# Side-chain changes in a minibinder against a cyclic nucleotide-binding domain protein

The target is a cyclic nucleotide-binding domain-containing protein from unclassified Lentisphaerota, possibly a single domain of it.

Target sequence: MNIQILENLGLKEVSFDPGTVIIKTGQRTKNVYVLISGKVSMMVGGHQITAVDSPGTIFGEISALLHTDPVADVVTVERSSFYVVEEFLEFLKKNPEAAVSVAQILACRLINMNNHFVHFKEQINGLQKNLQDYVPVFPENYQGIKARKKAPAEKEK

Starting binder sequence: GDEEFSSFFDFNGEDVLEIIKFVLRKSPPYMTEKGAEEIRELLEKLDESPYEDVLEILKEFSDEVRASGNERLSQIVDILIKFFKDFAFSLI

In silico complex, binder last:
Amino acid sequence: MNIQILENLGLKEVSFDPGTVIIKTGQRTKNVYVLISGKVSMMVGGHQITAVDSPGTIFGEISALLHTDPVADVVTVERSSFYVVEEFLEFLKKNPEAAVSVAQILACRLINMNNHFVHFKEQINGLQKNLQDYVPVFPENYQGIKARKKAPAEKEK
Amino acid sequence: GDEEFSSFFDFNGEDVLEIIKFVLRKSPPYMTEKGAEEIRELLEKLDESPYEDVLEILKEFSDEVRASGNERLSQIVDILIKFFKDFAFSLI
Repeated sequence: MNIQILENLGLKEVSFDPGTVIIKTGQRTKNVYVLISGKVSMMVGGHQITAVDSPGTIFGEISALLHTDPVADVVTVERSSFYVVEEFLEFLKKNPEAAVSVAQILACRLINMNNHFVHFKEQINGLQKNLQDYVPVFPENYQGIKARKKAPAEKEK
Repeated sequence: GDEEFSSFFDFNGEDVLEIIKFVLRKSPPYMTEKGAEEIRELLEKLDESPYEDVLEILKEFSDEVRASGNERLSQIVDILIKFFKDFAFSLI
């Protein structure tokens, strides 16, 4: 997100020392954090997945929008400062430029996740050579384990 | 929102784990009897473990099978590790 959209909105600003867990796997957060400065590590089970230091990076928005559990820890690597939004949906309703920015970010994440799936399938199929019919059923698996595989509309092509 | 809305969108790490288990169950037909036993043991360990342990379990397994000479199985598991990381990054 362009951090300038958030300037002068009177948002709460917080700073955390290195090693602070601001989002914990499996614990739904009410707060959305937007990085002003510093660096965070995303971790699962003590293992770093990636590290992010770009101002305007948002954390916790998916959990706040969809009431889902976080799938990774967000941990500060160095002293870091954030804008904090406690009522995220109300904040977006009052700040349409921020809402458009969040929508653009989520659209980019959708494209990136789709590209990760395509690449993942290519890598698996390539290593399993001679298993050319192997295709994981990713969309149904992501949308719920209980859902039956009924996608006649998806088979129209 | 309310509990009904949250229930519809309660997407969690179980879904990622089920994809990983699916790929492991479909692992190559050329696997040795020892490799097939190791996958079965891995699947049992994944079934018994919380989401937070999945990455460590997969990393340890990949290292063990690589050290025992099963490079193809270690490569499959390394791809699963990357998929897990990409998924977790996309949803945080």

All structures and outcomes here are computational predictions, untested by experiment.

## Phenylalanine 83 to tryptophan, phenylalanine 89 to tyrosine and serine 90 to glycine

With these three changes, the binder ranks worse than the starting design, which remains the running best. Trp83 touches target Phe120 but loses Phe117, Tyr89 stays against target Met42 and Thr50, and Gly90 only grazes target Met113, where serine rested. The binder also moves. Lost aromatic packing and glycine's low helix propensity are both plausible causes.

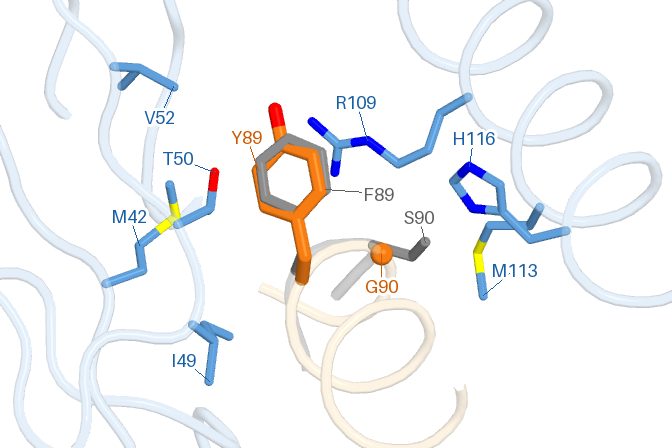
Phenylalanine 89 to tyrosine and serine 90 to glycine, with old side chains gray, new ones orange, and target residues including Met42, Thr50 and Met113 blue. These views use one predicted model apiece and draw its polar contacts as dashes; the text counts only contacts that most of the models share.

## Phenylalanine 5 to tryptophan, tyrosine 30 to valine and serine 90 to glutamate

This combination is predicted to be advantageous and becomes the running best. Whereas Ser90 touched only target Met113, the longer Glu90 also hydrogen-bonds to Asn112 and His116. Val30 meets target Leu131, where tyrosine had no steady partner, while Trp5 largely gives up the contacts with target Leu66 and His67. The new polar and hydrophobic contacts may both contribute, but their effects cannot be separated.

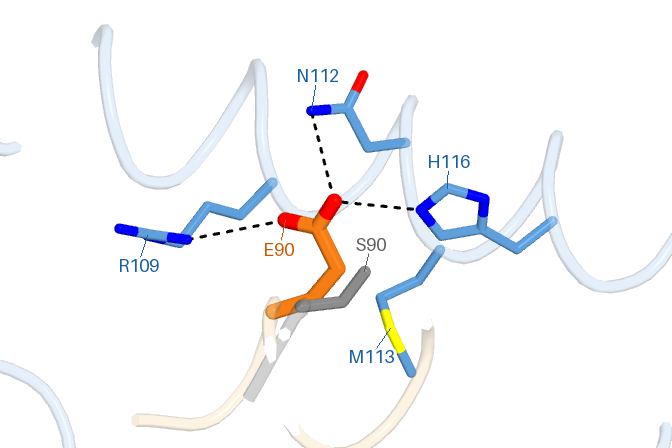
Serine 90 to glutamate, beside target Arg109, Asn112, Met113 and His116.

## Aspartate 86 to tyrosine

Changing aspartate 86 to tyrosine is expected to hurt, and it is not kept. Aspartate lay against target His116; tyrosine adds a hydrogen bond to it and reaches Met113. However, the binder shifts and its Glu90 loses the hydrogen bond to target Asn112, suggesting that the large ring gains contacts at its neighbor's expense.

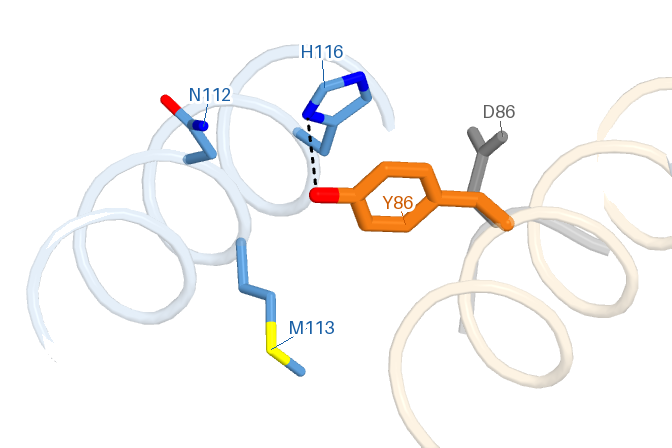
Aspartate 86 to tyrosine, with target Asn112, Met113 and His116.

## Tyrosine 51 to isoleucine and alanine 88 to arginine

The design with this pair ranks worse than the running best. Tyr51 touched target Thr25, Val44 and Val71 and hydrogen-bonded to the Val71 backbone, whereas isoleucine only brushes Val44. Arg88 makes fuller contact with target Val71 than alanine did, and the binder repositions. Losing tyrosine's reach and hydroxyl is a likely cost, although the arginine may share the blame.

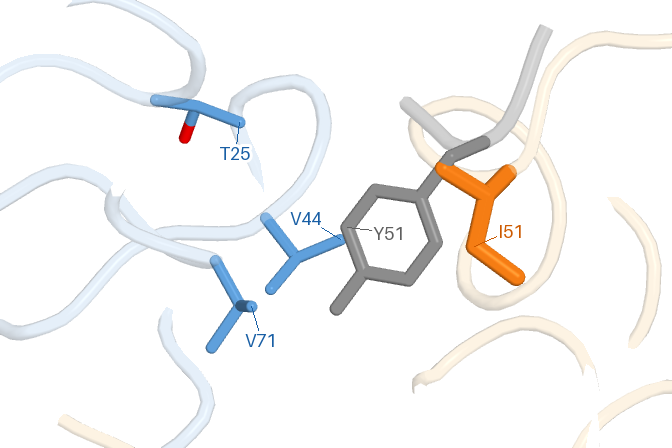
Tyrosine 51 to isoleucine, near target Thr25, Val44 and Val71.

## Phenylalanine 87 to methionine and leucine 91 to methionine

Together, the two methionines are predicted to stabilize the complex, and both are carried forward. Met87 keeps the contact with target Met113 and adds His116. Leu91 scarcely reached target Ile62 and Val71, but Met91 settles against Val71 and Met113 as the binder adjusts its position. Flexible, unbranched side chains may fit this largely hydrophobic surface more closely.

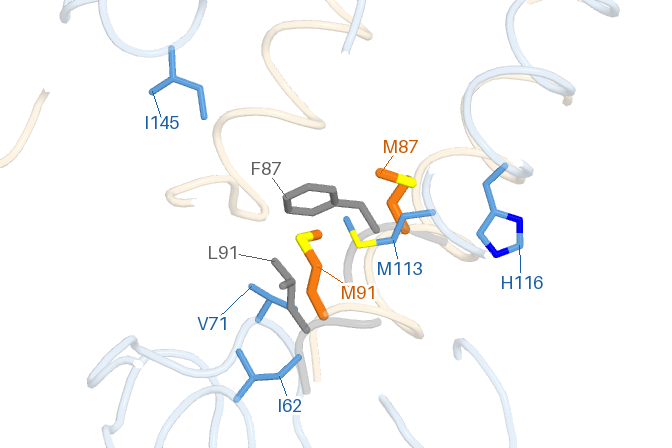
Phenylalanine 87 to methionine and leucine 91 to methionine, with target Ile62, Val71, Met113 and His116.

## Glutamate 52 to lysine, phenylalanine 89 to tyrosine and isoleucine 92 to serine

These changes are predicted to be tolerated, without displacing the running best. Lys52 retains a backbone hydrogen bond to target Gly45, which needs no particular side chain. Tyr89 stays on target Met42 and Thr50 and gains a backbone hydrogen bond to Arg109. Ser92 loses isoleucine's packing against target Met42, Ala72 and Val74. Gains and losses may balance in the shifted complex.

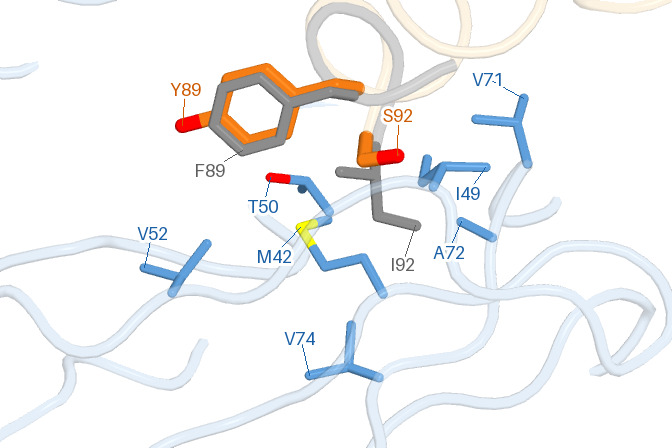
Isoleucine 92 to serine and phenylalanine 89 to tyrosine, with target Met42, Thr50, Ala72 and Val74.

## Leucine 80 to asparagine

The change of leucine 80 to asparagine ranks better and joins the running best. Both side chains lie against target Phe120, so the contacts do not explain the improvement. A polar amide is not an obvious replacement for leucine beside an aromatic ring, though its smaller size might ease the fit.

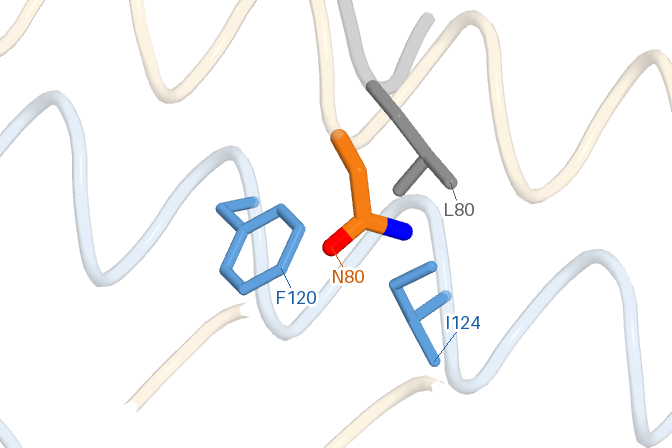
Leucine 80 to asparagine, beside target Phe120 and Ile124.

## Glutamate 56 to arginine

Changing glutamate 56 to arginine is predicted to be severely damaging, and the running best stands. Glutamate rested against target His47; with arginine, the binder can no longer be placed reliably on the target. A longer, positively charged side chain may be a poor neighbor for the histidine, but there are no dependable new contacts to confirm this.

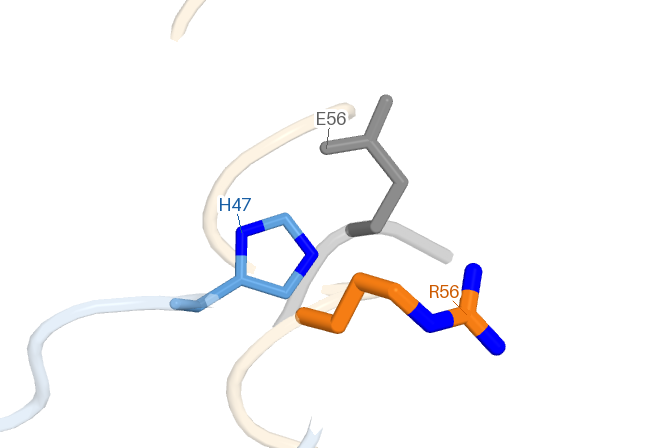
Glutamate 56 to arginine, with target His47.

## Aspartate 86 to lysine, phenylalanine 89 to tyrosine and isoleucine 92 to serine

This design ranks far worse and is discarded. The old residues touched target His116 and the patch around Met42, while the new ones leave the binding arrangement uncertain. Tyr89 and Ser92 were tolerated earlier in a different background, so the cause could be the charge reversal at position 86 or the combination.

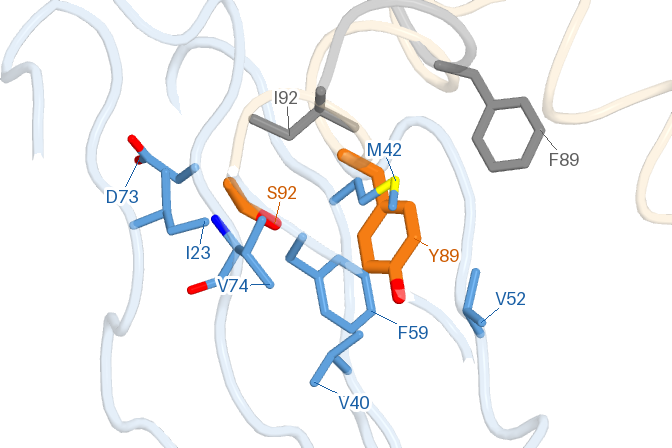
Isoleucine 92 to serine and phenylalanine 89 to tyrosine, superimposed on the earlier design's pose, near target Met42, Val52, Phe59 and Val74.

## Serine 27 to methionine and aspartate 86 to lysine

The pair ranks about level with the running best and is not adopted. Met27 skims target Gln128 as serine did, and Lys86 takes over aspartate's contact with target His116. Position 86 therefore seems not to require a negative charge, which points to a combined effect in the preceding design.

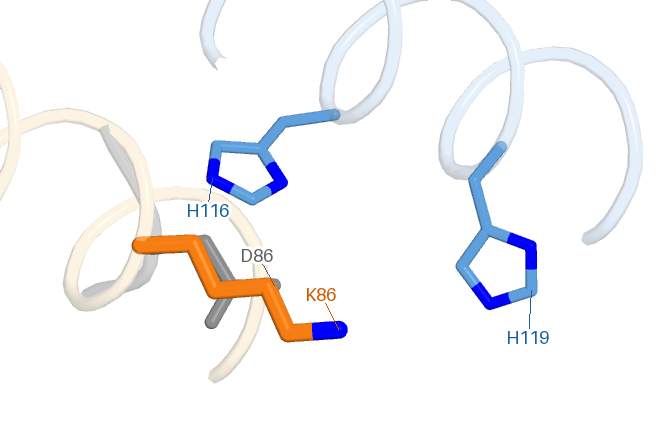
Aspartate 86 to lysine, beside target His116 and His119.

## Serine 27 to methionine and arginine 72 to isoleucine

These two changes are expected neither to help nor to hurt, and the running best stays. Position 27 remains peripheral, brushing target Ile124 instead of Gln128. Ile72 leans on target Leu131 as arginine did, suggesting that a stretch of hydrocarbon suffices for this contact, with or without a charge.

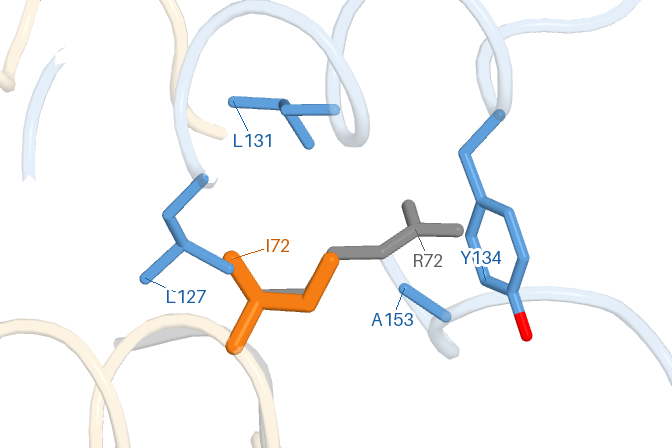
Arginine 72 to isoleucine, with target Leu127, Leu131 and Tyr134.

## Phenylalanine 83 to methionine

On its own, phenylalanine 83 to methionine is predicted to destabilize the complex greatly, and it is dropped. The ring spanned target His116, Phe117 and Phe120, but methionine retains only Phe120. The binder shifts and its Met87 reaches target Phe117 without making up the loss. Tryptophan also kept only Phe120, so this site appears to suit phenylalanine's particular size and shape.

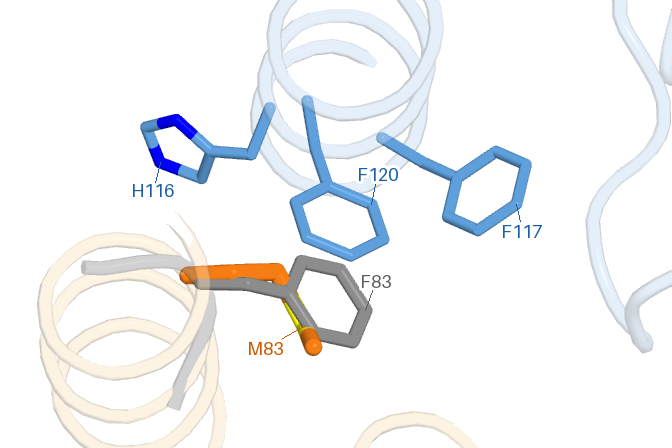
Phenylalanine 83 to methionine, with target His116, Phe117 and Phe120.

## Glutamate 56 to serine

Changing glutamate 56 to serine is predicted to be tolerated, leaving the running best in place. Serine keeps little of the contact with target His47, while binder Phe9 picks up target Leu66. The glutamate thus seems dispensable, and the earlier penalty probably reflects arginine's bulk or positive charge.

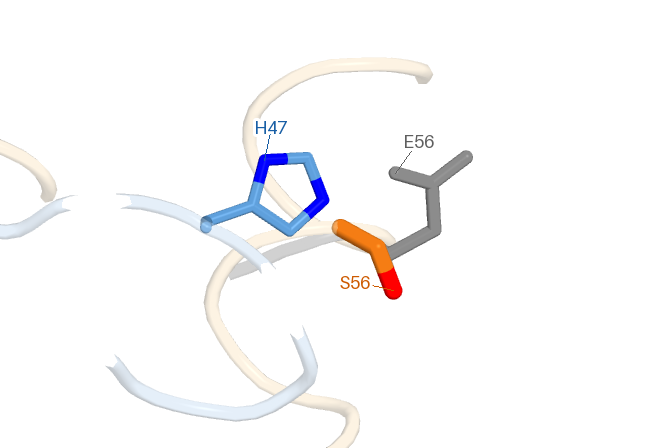
Glutamate 56 to serine, beside target His47.

## Asparagine 12 to serine, asparagine 80 to glutamine and phenylalanine 84 to aspartate

A far worse ranking follows these changes, and none is kept. Asn12 had no steady target partner, Asn80 touched target Phe120, and Phe84 covered target Val44. The new design has no trustworthy placement. Putting a carboxylate against a hydrophobic valine is a likely cost, though that change is not tested alone.

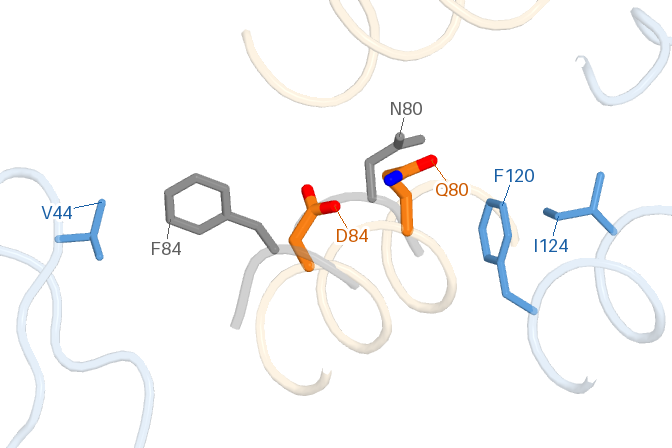
Asparagine 80 to glutamine and phenylalanine 84 to aspartate, with target Val44, Phe120 and Ile124.

## Aspartate 10 to phenylalanine, valine 16 to alanine and glutamate 90 to aspartate

This set is expected to hurt badly, so the running best is retained. Asp90 keeps target Met113 and a hydrogen bond to His116, but loses glutamate's salt bridge to Arg109 and hydrogen bonds to Arg109 and Asn112. Being one carbon shorter, it may lack the necessary reach. Neither Phe10 nor Ala16 steadily touches the target, though either could disturb the binder's fold and contribute to its shift in position.

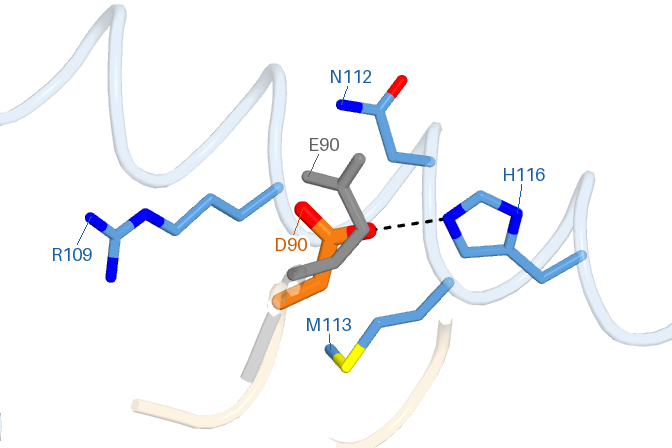
Glutamate 90 to aspartate, with target Arg109, Asn112, Met113 and His116.

## Lysine 26 to tryptophan, proline 29 to serine and isoleucine 79 to tryptophan

The three changes are predicted to be highly damaging and are set aside. Trp26 loses lysine's faint contact with target Val137, and Ser29 loses proline's packing against target Tyr134. Trp79 keeps target Phe120, Gln123 and Ile124 and adds Leu127, but the binder is displaced. Crowding by the indole or loss of the proline contact could be responsible.

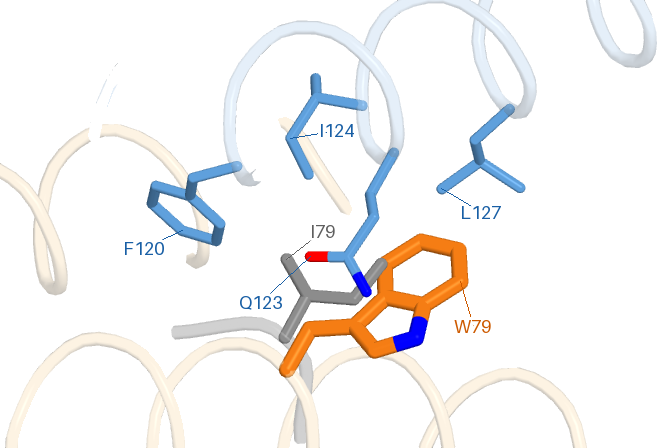
Isoleucine 79 to tryptophan, beside target Phe120, Gln123, Ile124 and Leu127.

## Isoleucine 92 to serine

Alone, isoleucine 92 to serine ranks about the same as the running best and is not carried forward. Isoleucine contacted target Met42, Pro70, Ala72 and Val74, with a backbone hydrogen bond to Gly60. Serine instead makes a backbone hydrogen bond to target Arg109, and binder Glu90 loses its salt bridge. The binder's last residue apparently has alternative arrangements, and that salt bridge seems not to be essential.

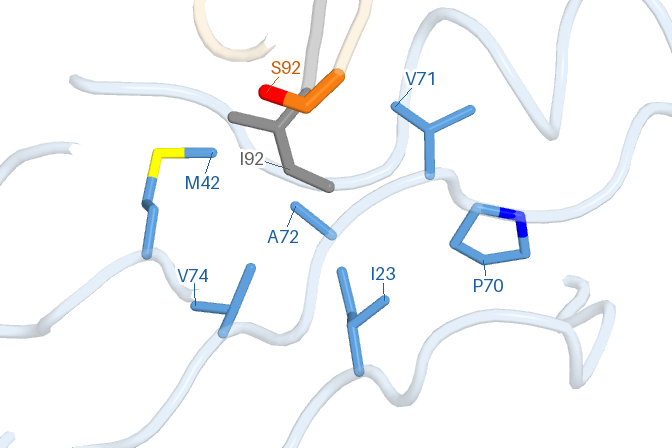
Isoleucine 92 to serine, with target Met42, Pro70, Ala72 and Val74.

## Glutamate 56 to arginine and aspartate 86 to lysine

With both charges reversed, the design ranks far worse than the running best. The acidic residues touched target His47 and His116, respectively, and their replacements yield no reliable binding geometry. Arg56 is the probable cause, since it has this effect alone, whereas Lys86 is tolerated alongside Met27.

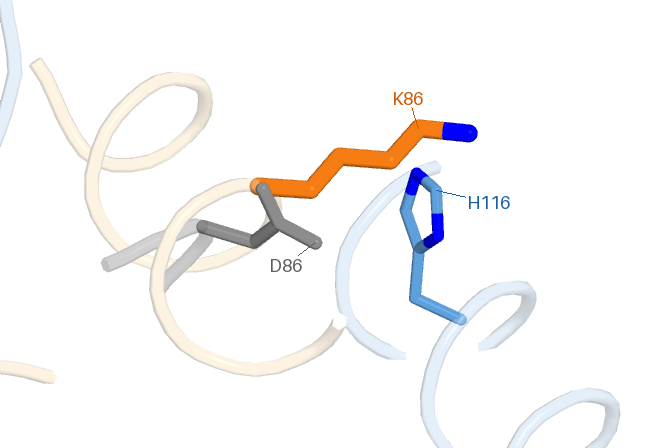
Aspartate 86 to lysine, with target His116.

## The final design and what the target favors

The best design overall is the one obtained with leucine 80 to asparagine, which also carries Trp5, Val30, Met87, Glu90 and Met91. It ranks far better than the start, and its interface is predicted with confidence.

Final binder sequence: GDEEWSSFFDFNGEDVLEIIKFVLRKSPPVMTEKGAEEIRELLEKLDESPYEDVLEILKEFSDEVRASGNERLSQIVDINIKFFKDMAFEMI

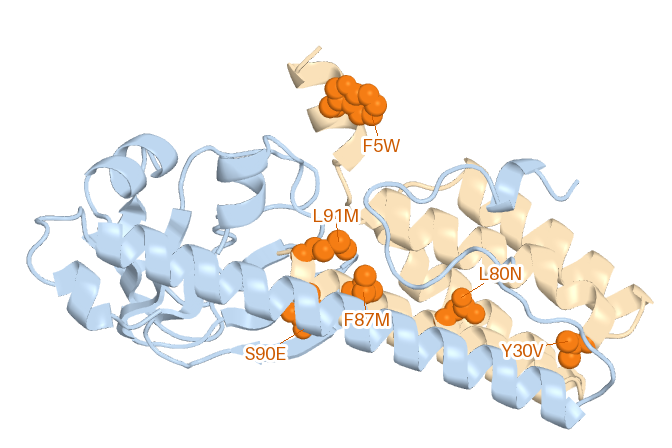
The final complex, with the target pale blue, the binder pale orange and side chains that differ from the start as orange spheres.

The predictions favor a binder whose last helix lies along the target helix bearing Met113, His116 and Phe120. The clearest preference is for phenylalanine at binder position 83, against target His116, Phe117 and Phe120. Asparagine is preferred to leucine at 80, for reasons the contacts leave open. Glutamate at 90, long enough to reach target Asn112 and His116, is favored too, as are flexible methionines at 87 and 91 and a valine at 30 against target Leu131, although their support comes from grouped changes.

Around this center, the predictions favor keeping binder Tyr51 for its hydrogen bond to target Val71, along with nonpolar Pro29, Ile79 and Phe84, again on grouped evidence. Binder positions 27, 52, 72, 89 and 92 appear more permissive, and 86 accepts lysine, but tolerated changes can be damaging in combination. The predictions argue most directly against arginine at 56, methionine at 83 and tyrosine at 86, and more tentatively against a charge at 84, tryptophan at 79 or 83, and a shorter side chain at 90.